The binder covers a patch of protein adenylyltransferase where helices, a strand and nearby loops present a mix of hydrophobic, polar and charged side chains.

Target: MIFTIEEITKRTIPIAIKHGVNRLCLFGSYARNEASDDSDLDFIMDDGDVTSLIKYMSFVQDLEDEFKCHVDLVSSCSHNKEFLNKIKKDVVIIYER

Starting antibody Fv: VH: QVQLQESGPGLVKPSETLSLTCTVSGFIVSLHDWHWVRQAPGKGLEWLGVIIPDGLAGYNTPFTSRLTISVDTSKNQFSLKLSSVTAADTAVYYCARLKIGGNQHWGQGTLVTVSS VL: EIVLTQSPDFQSVTPKEKVTITCRASQSVGERLHWYQQKPDQSPKLLIKHASELISGIPSRFSGSGSGTDFTLTINSLEAEDAATYYCQQDKSLPITFGQGTKLEIK

Predicted starting complex, target first:
């Protein structure tokens, strides 16, 4: 199943609020409108309240349960600055508190 | 072409530290969850821990005091250190990307023997 | 921690017969129960995800069912190449856990 960005945004916002993330953006094939049936949902977050492994895994699990597909969740605090800079042009802002 | 490859000493003396490295190609190591799993000879699979993109790691309960998982972004590697080893730590050690929604990737496994 | 208990531990099976392997979780994992095959000297291979979803490239003779605490892996017409050890695995909560394994032999 291929989701639209509008559908992803609508369904993700309640989950982002529940977990207290400061900001959540979509990147990858979905953000570029290149997704296929096998595509992961790729998110990058400004962590906010997501400050532990348990909280991280709970957030990922809620996203995977909502969409029934694998979710990658990357922190903007990642040490890979080159990657973060490359994706900034293509991100879609889902939620910001 | 994603490939994970374990490397490190195959023999470790009791009470010393077991140290393994997983070299990753095809993914940027700092952007994904990475796991270590081991299997003692003739036994089942045992999950050791995970490291997530922001560098936080989680460990299986028996290992919380002895296990460190870390990432080296410059070499595109992640590593395992298990301190104070005994013969019970003899196992095949796998590094893995345990993605359920897509293809999983496992290293080939490396046997580490703990012996005097 | 969620303990996964498989049954049986070992089974010797004639080709073309139906094989059923069960996995019981100590608490509900919903559908976050996955099945792996491991042949000697090989890494584990994912067969079925989320209780019942067959992985691409896995033969259709493999199927899975269940939810909550009770799960079943079925091999409808066993082939010689299916001789392996099978594991269930949950990722509902950390730590990730595996069942103890079920070894299938062909005879």
């Amino acid at each position: 199943m291929i989701f639209t960005i509008e559908e992803i945004t609508k369904r993700t916002i309640p989950i982002a609020i529940k977990h207290g993330v400061n900001r959540l953006c979509l990147f990858g094939s979905y953000a570029r409108n290149e997704a296929s049936d096998d595509s992961d949902l790729d998110f990058i977050m400004d962590d906010g309240d997501v400050t532990s492994l348990i909280k991280y895994m709970s957030f990922v699990q809620d996203l995977e349960d909502e969409f029934k597909c694998h979710v990658d969740l990357v922190s903007s605090c990642s040490h890979n600055k080159e990657f973060l800079n490359k994706i900034k042009k293509d991100v879609v802002i889902i939620y910001e508190r | 072409q994603v490939q994970l490859q374990e490397s490190g000493p195959g023999l470790v003396k009791p009470s010393e530290t077991l140290s393994l490295t997983c070299t990753v190609s095809g993914f940027i190591v700092s952007l994904h969850d990475w796991h270590w799993v081991r299997q003692a000879p003739g036994k089942g699979l045992e999950w050791l821990g995970v490291i997530i993109p922001d560098g936080l790691a989680g460990y299986n309960t028996p290992f919380t005091s002895r296990l460190t998982i870390s990432v080296d972004t410059s070499k595109n590697q992640f590593s395992l250190k298990l301190s104070s080893v005994t013969a019970a730590d003899t196992a095949v050690y796998y590094c893995a990307r345990l993605k359920i929604g897509g293809n999983q990737h496992w290293g080939q496994g490396t046997l580490v023997t703990v012996s005097s | 921690e969620i303990v996964l208990t498989q049954s049986p531990d070992f089974q010797s099976v004639t080709p073309k017969e139906k094989v059923t392997i069960t996995c019981r979780a100590s608490q509900s994992v919903g559908e976050r129960l996955h099945w792996y095959q491991q042949k000697p000297d090989q890494s584990p291979k994912l067969l079925i995800k989320h209780a019942s979803e067959l992985i691409s490239g896995i033969p259709s003779r493999f199927s899975g069912s269940g939810s909550g605490t009770d799960f079943t892996l079925t091999i409808n017409s066993l082939e010689a190449e299916d001789a392996a050890t099978y594991y269930c695995q949950q990722d509902k909560s950390l730590p990730i856990t595996f069942g103890q394994g079920t070894k299938l032999e062909i005879k």

All structures here are modelled, and every outcome comes from calculation rather than measurement. Binder residues carry H: (heavy) or L: (light) and are numbered sequentially along each chain; residues without a prefix, such as H70 and L53, are the target's. Each round is compared with the parent sequence, the best design so far, which is replaced only when a variant improves on it.

Round 1. What does H:G101S do in CDR-H3?

Prediction: Computed binding goes up. Glycine only grazes H70, whereas serine rests against it and hydrogen-bonds to E64. The small hydroxyl side chain seems to outweigh a lost contact between H:D54 and S75, and it enters the parent sequence.

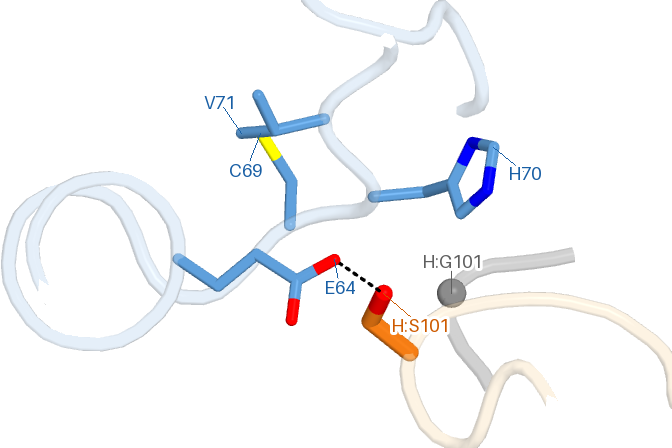
H:G101S near E64 and H70, with the old residue gray, the new one orange and target residues blue. Throughout, dashed lines are the polar contacts of just the one model drawn; some don't hold up in repeat predictions, and the text doesn't count them.

Round 2. Does H:I28L, which moves a branch point in CDR-H1, matter?

Prediction: Computed binding holds steady. Isoleucine brushes N80 and leucine leans on F83, apparently an even trade, so H:I28 stays.

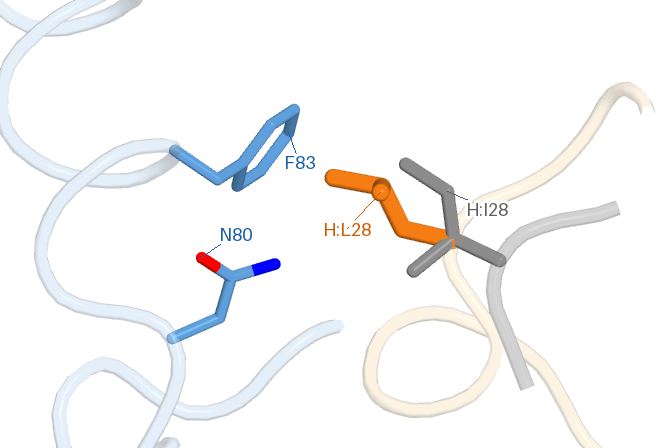
H:I28L beside N80 and F83.

Round 3. How does L:K92H fare in CDR-L3?

Prediction: The variant is predicted to bind more weakly. Lysine makes a backbone hydrogen bond to Q61, and the histidine complex cannot be modelled reliably. Histidine offers the same backbone, so the loss may concern side-chain length or charge.

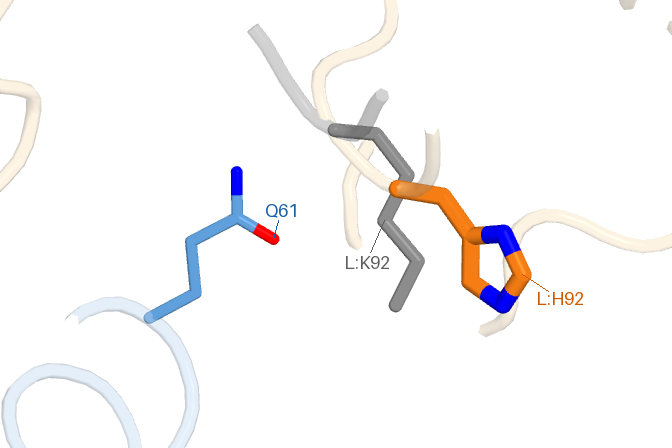
L:K92H beside Q61.

Round 4. What follows from H:D33F + H:G102N, in CDR-H1 and CDR-H3?

Prediction: The pair is disfavored by the calculation. In the parent sequence, H:D33 lies against Y56 and H:G102 skims H70. The variant has no dependable placement, and the effect of the new ring cannot be separated from that of replacing a flexible glycine.

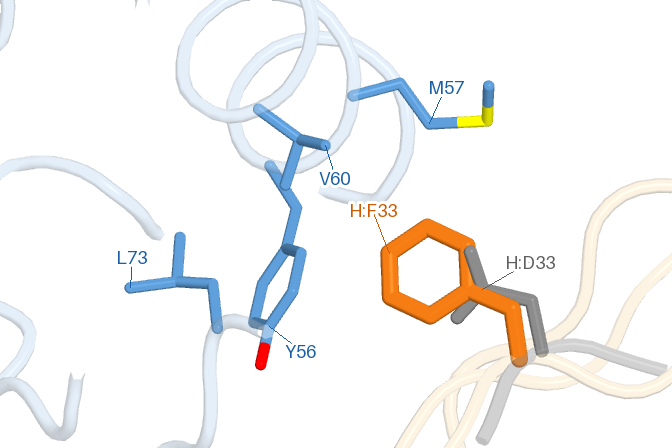
H:D33F among Y56, M57, V60 and L73.

Round 5. What about H:D33W alone?

Prediction: The calculation has no clear preference. Tryptophan keeps aspartate's contact with Y56 and also reaches L53 and M57, while H:V50 loses touch with L53. A large ring fits, but the added hydrophobic contact brings no net gain, and aspartate remains.

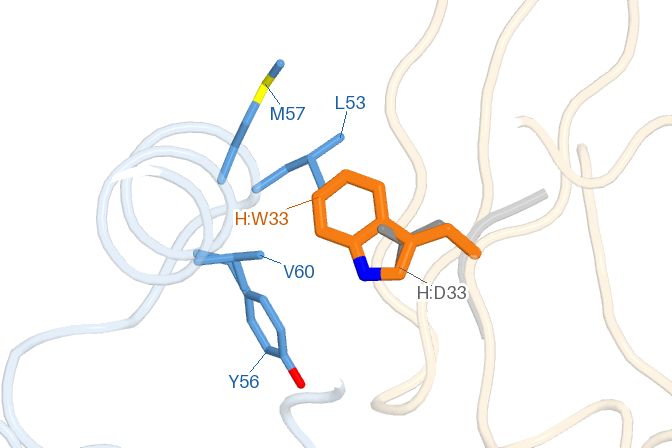
H:D33W among L53, Y56, M57 and V60.

Round 6. What happens with H:R97T in CDR-H3?

Prediction: Computed binding falls sharply. Arginine hydrogen-bonds to H70, and in the starting model it pairs with D72. The threonine complex is too uncertain to read, but a short, neutral side chain probably lacks the reach and charge this spot calls for.

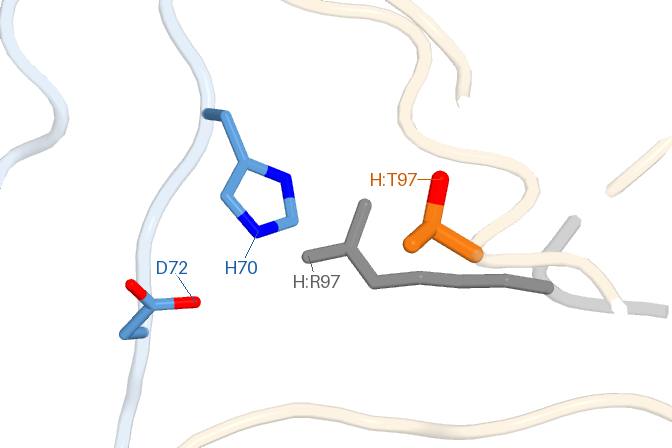
H:R97T near H70 and D72.

Round 7. Does adding an acid to CDR-L3 with L:S93E make a difference?

Prediction: Expected binding is about the same. Serine hardly meets Q61, and glutamate finds no lasting partner, suggesting a peripheral position. H:S101 also slips off H70 without evident cost. The mutation is not kept.

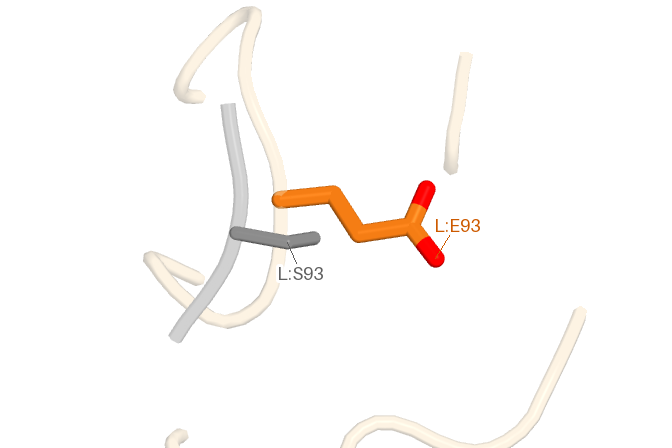
L:S93E, with no target residue close enough to draw.

Round 8. How does the shorter side chain of L:K92S compare?

Prediction: It is predicted to bind more weakly. No reliable model shows whether the backbone bond to Q61 survives. With histidine and serine both falling short of lysine, a long, positive side chain may suit this acidic helix.

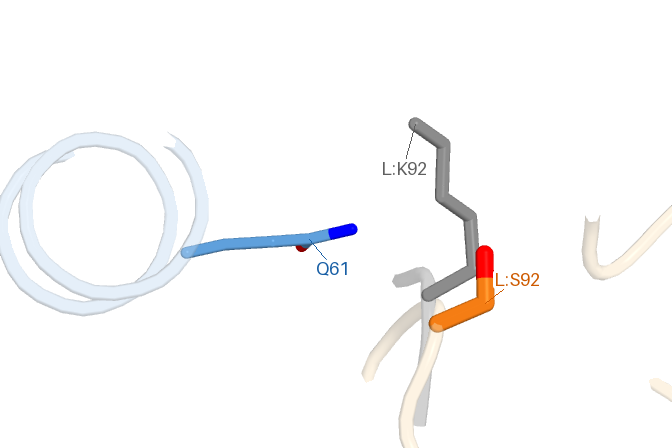
L:K92S beside Q61.

Round 9. What does H:K99A + L:K92R do across the two CDR3 loops?

Prediction: This pair is favored by the calculation. Alanine keeps lysine's contact with H70 but gives up its salt bridge to E64. On the light chain, arginine retains the positive charge, though the backbone bond to Q61 fades to a glancing touch. These contacts do not explain the gain, and neither mutation can be credited alone. Both are carried forward.

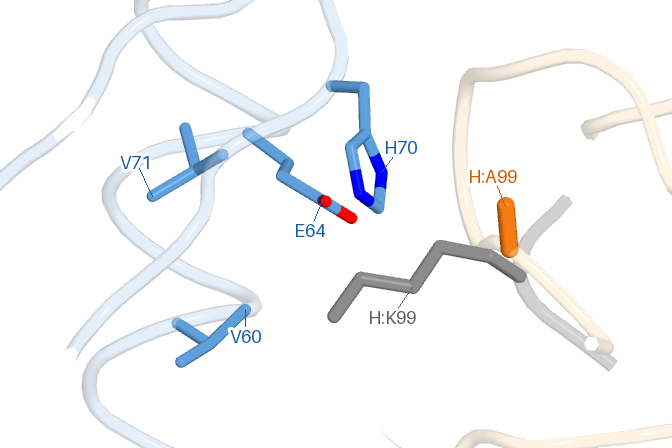
H:K99A near V60, E64, H70 and V71.

Round 10. What comes of placing threonine in both loops, with H:S101T + L:D91T?

Prediction: Computed binding goes down. H:T101 sits against C69 and H70 as serine does and adds hydrogen bonding to their backbone, while L:T91 preserves aspartate's backbone bond to Q61. The contacts leave the loss unexplained, a reminder that extra hydrogen bonds need not improve a design.

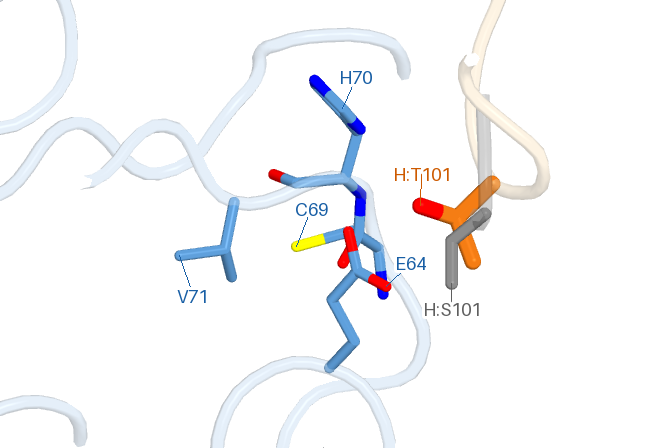
H:S101T near E64, C69 and H70.

Round 11. What is the effect of H:R97N + L:R92L?

Prediction: The variant is predicted to bind far more weakly. H:R97 had bonded to H70 and L:R92 had brushed Q61; their neutral replacements cannot be placed with confidence. Losing positive charge near an acidic surface is a plausible cause, consistent with the earlier single mutations at both positions.

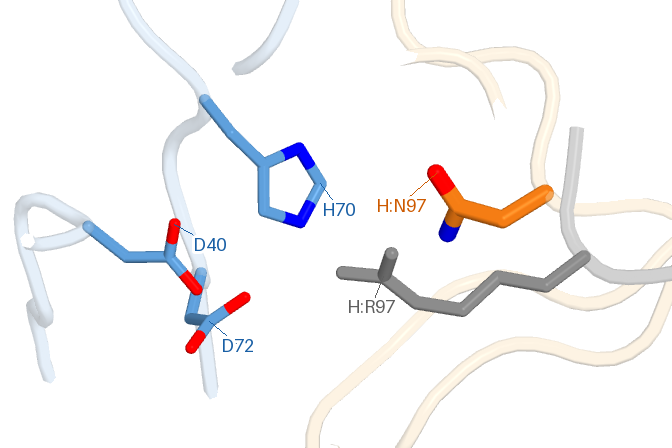
H:R97N near D40, H70 and D72.

Round 12. How does H:S101H + L:R32L fare, in CDR-H3 and CDR-L1?

Prediction: It is strongly disfavored by the calculation. In the parent sequence, H:S101 nestles against C69 and H70, while L:R32 lies along Q61, bonds to its backbone and forms a salt bridge with D65. The variant yields no trustworthy structure. Leucine cannot supply those polar interactions, and histidine may crowd its site, but their shares are unknown.

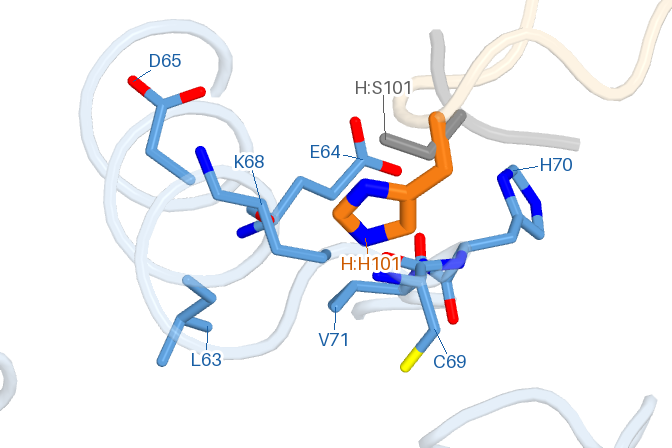
H:S101H laid onto the pose of the parent sequence, near E64, K68, C69 and H70.

Round 13. What does H:S30N change in CDR-H1?

Prediction: Computed binding drops. Serine sits against N80 and hydrogen-bonds to it, whereas asparagine only skims S78, H79 and N80. The larger amide seems unable to reproduce the hydroxyl's geometry.

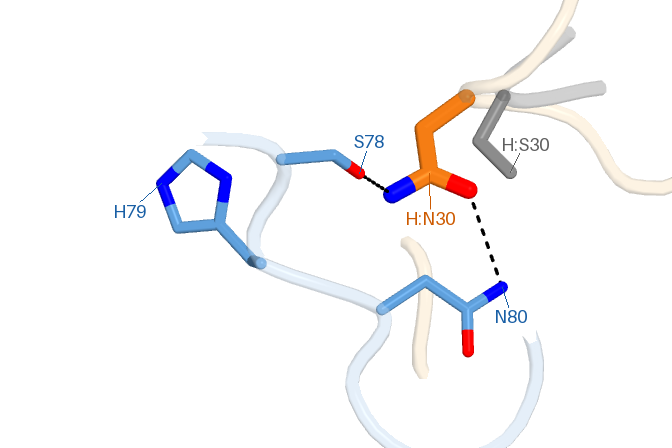
H:S30N beside S78, H79 and N80.

Round 14. What does an aromatic ring do in CDR-L3, with L:I96Y?

Prediction: Modelled binding stays level. Isoleucine has no consistent contact, while tyrosine reaches M57. Elsewhere, L:E31 gains a salt bridge to K68 and H:S101 leaves C69. These changes may offset one another, and isoleucine is retained.

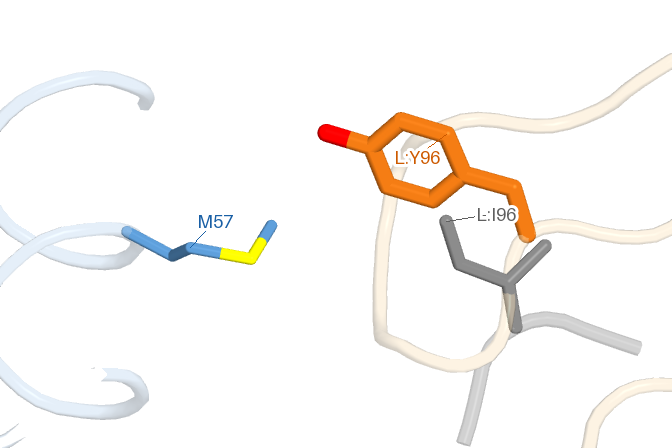
L:I96Y beside M57.

Round 15. What happens when H:D33R reverses a charge in CDR-H1?

Prediction: The variant is predicted to bind far more tightly. Aspartate had hydrogen-bonded to Y56. Arginine instead lies against M57, forms a salt bridge with E64 and bonds to the backbone of V71, linking helix and strand.

The binder also shifts: H:H32 meets D72 and L:R92 pairs with D65, while H:S30 loses its bond to N80 and H:S101 its contact with C69. Since tryptophan brought no gain in an earlier parent sequence, charge and hydrogen bonding at the end of a long side chain probably matter more than bulk. H:D33R is carried forward.

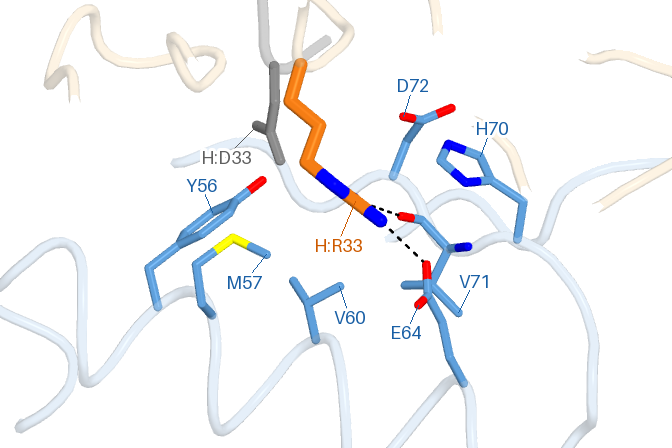
H:D33R among Y56, M57, E64 and V71.

Round 16. How does L:E31Y compare in CDR-L1?

Prediction: Computed binding changes little. Glutamate's salt bridge to K68 gives way to a tyrosine that rests on D65 and K68 and hydrogen-bonds to D65. The arrangements appear comparable, and glutamate stays.

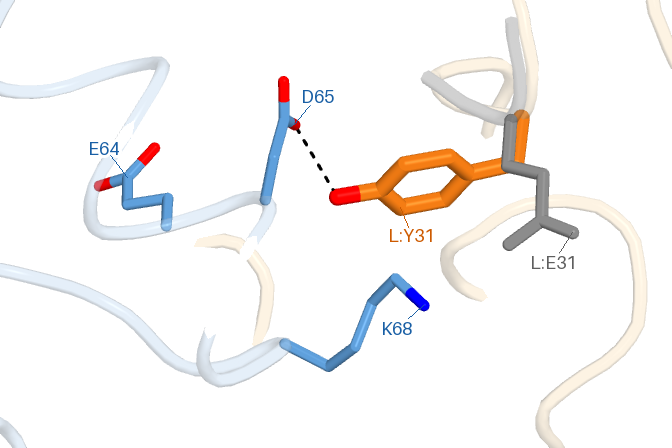
L:E31Y near E64, D65 and K68.

Round 17. What does H:G102E do in CDR-H3?

Prediction: It is neither favored nor disfavored by the calculation. Glycine scarcely reaches D38; glutamate presses against it, bringing negative charges together. Added contact and repulsion may cancel, and glycine is kept.

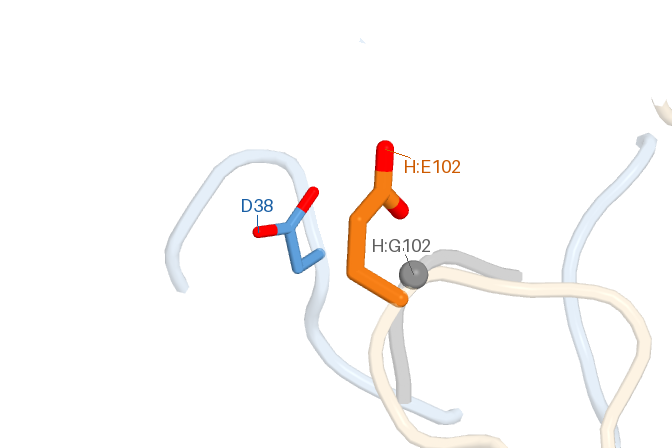
H:G102E beside D38.

Round 18. What follows from L:E53D + L:D91N, in CDR-L2 and CDR-L3?

Prediction: Expected binding is essentially unchanged. Shortening L:E53 removes a faint contact with K68. L:N91 takes away a negative charge near E64 but only grazes Q61, where aspartate had a backbone bond, and L:R92 loses its bridge to D65. Reduced repulsion may balance these losses. Neither mutation is kept.

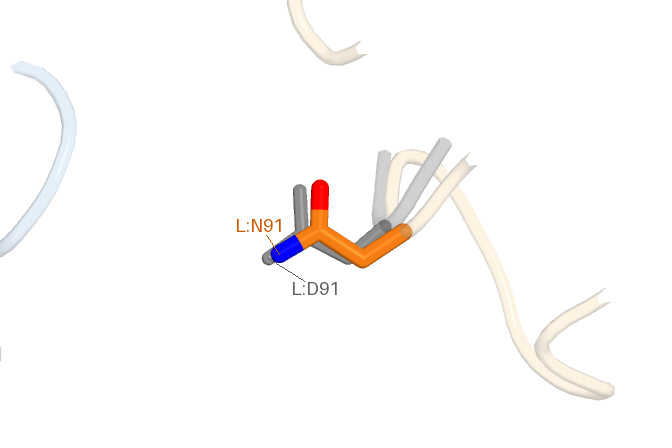
L:D91N, with no target residue close enough to draw.

The best design overall carries H:D33R + H:K99A + H:G101S + L:K92R. It is predicted to bind far more tightly than the start, with a confidently modelled interface.

Final sequence: VH: QVQLQESGPGLVKPSETLSLTCTVSGFIVSLHRWHWVRQAPGKGLEWLGVIIPDGLAGYNTPFTSRLTISVDTSKNQFSLKLSSVTAADTAVYYCARLAISGNQHWGQGTLVTVSS VL: EIVLTQSPDFQSVTPKEKVTITCRASQSVGERLHWYQQKPDQSPKLLIKHASELISGIPSRFSGSGSGTDFTLTINSLEAEDAATYYCQQDRSLPITFGQGTKLEIK

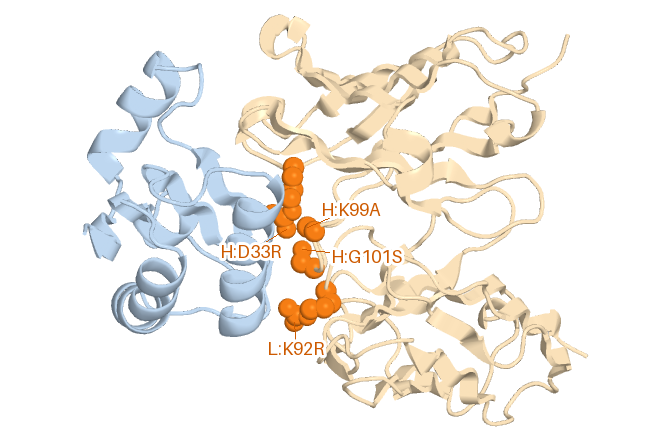
The final complex, with the target pale blue, the binder pale orange and side chains that differ from the start as orange spheres.

Against this target, the predictions favor long, positive side chains that meet its acids and also make hydrogen bonds. In the final model, H:R33 reaches E64 and the V71 backbone, H:R97 engages D40, D72 and H70, L:R32 meets E64, D65 and Q61, and L:R92 pairs with D65. Charge is not needed everywhere: near H70, the favored design has a small serine at H:101 and an alanine at H:99, the latter tested only in a pair.

Hydrophobic side chains cover the neighboring surface, with H:L31 on V74 and F83, H:I52 on L53 and Y56, and H:P53 on Y56 and V74, although none of these was varied. Aromatic rings at H:33, L:31 or L:96 bring no computed gain. The predictions argue most strongly against a short, neutral residue at H:97 and against H:S101H + L:R32L. They also disfavor giving up the long, positive side chain at L:92, enlarging H:S30 to asparagine, and pairing threonines at H:101 and L:91.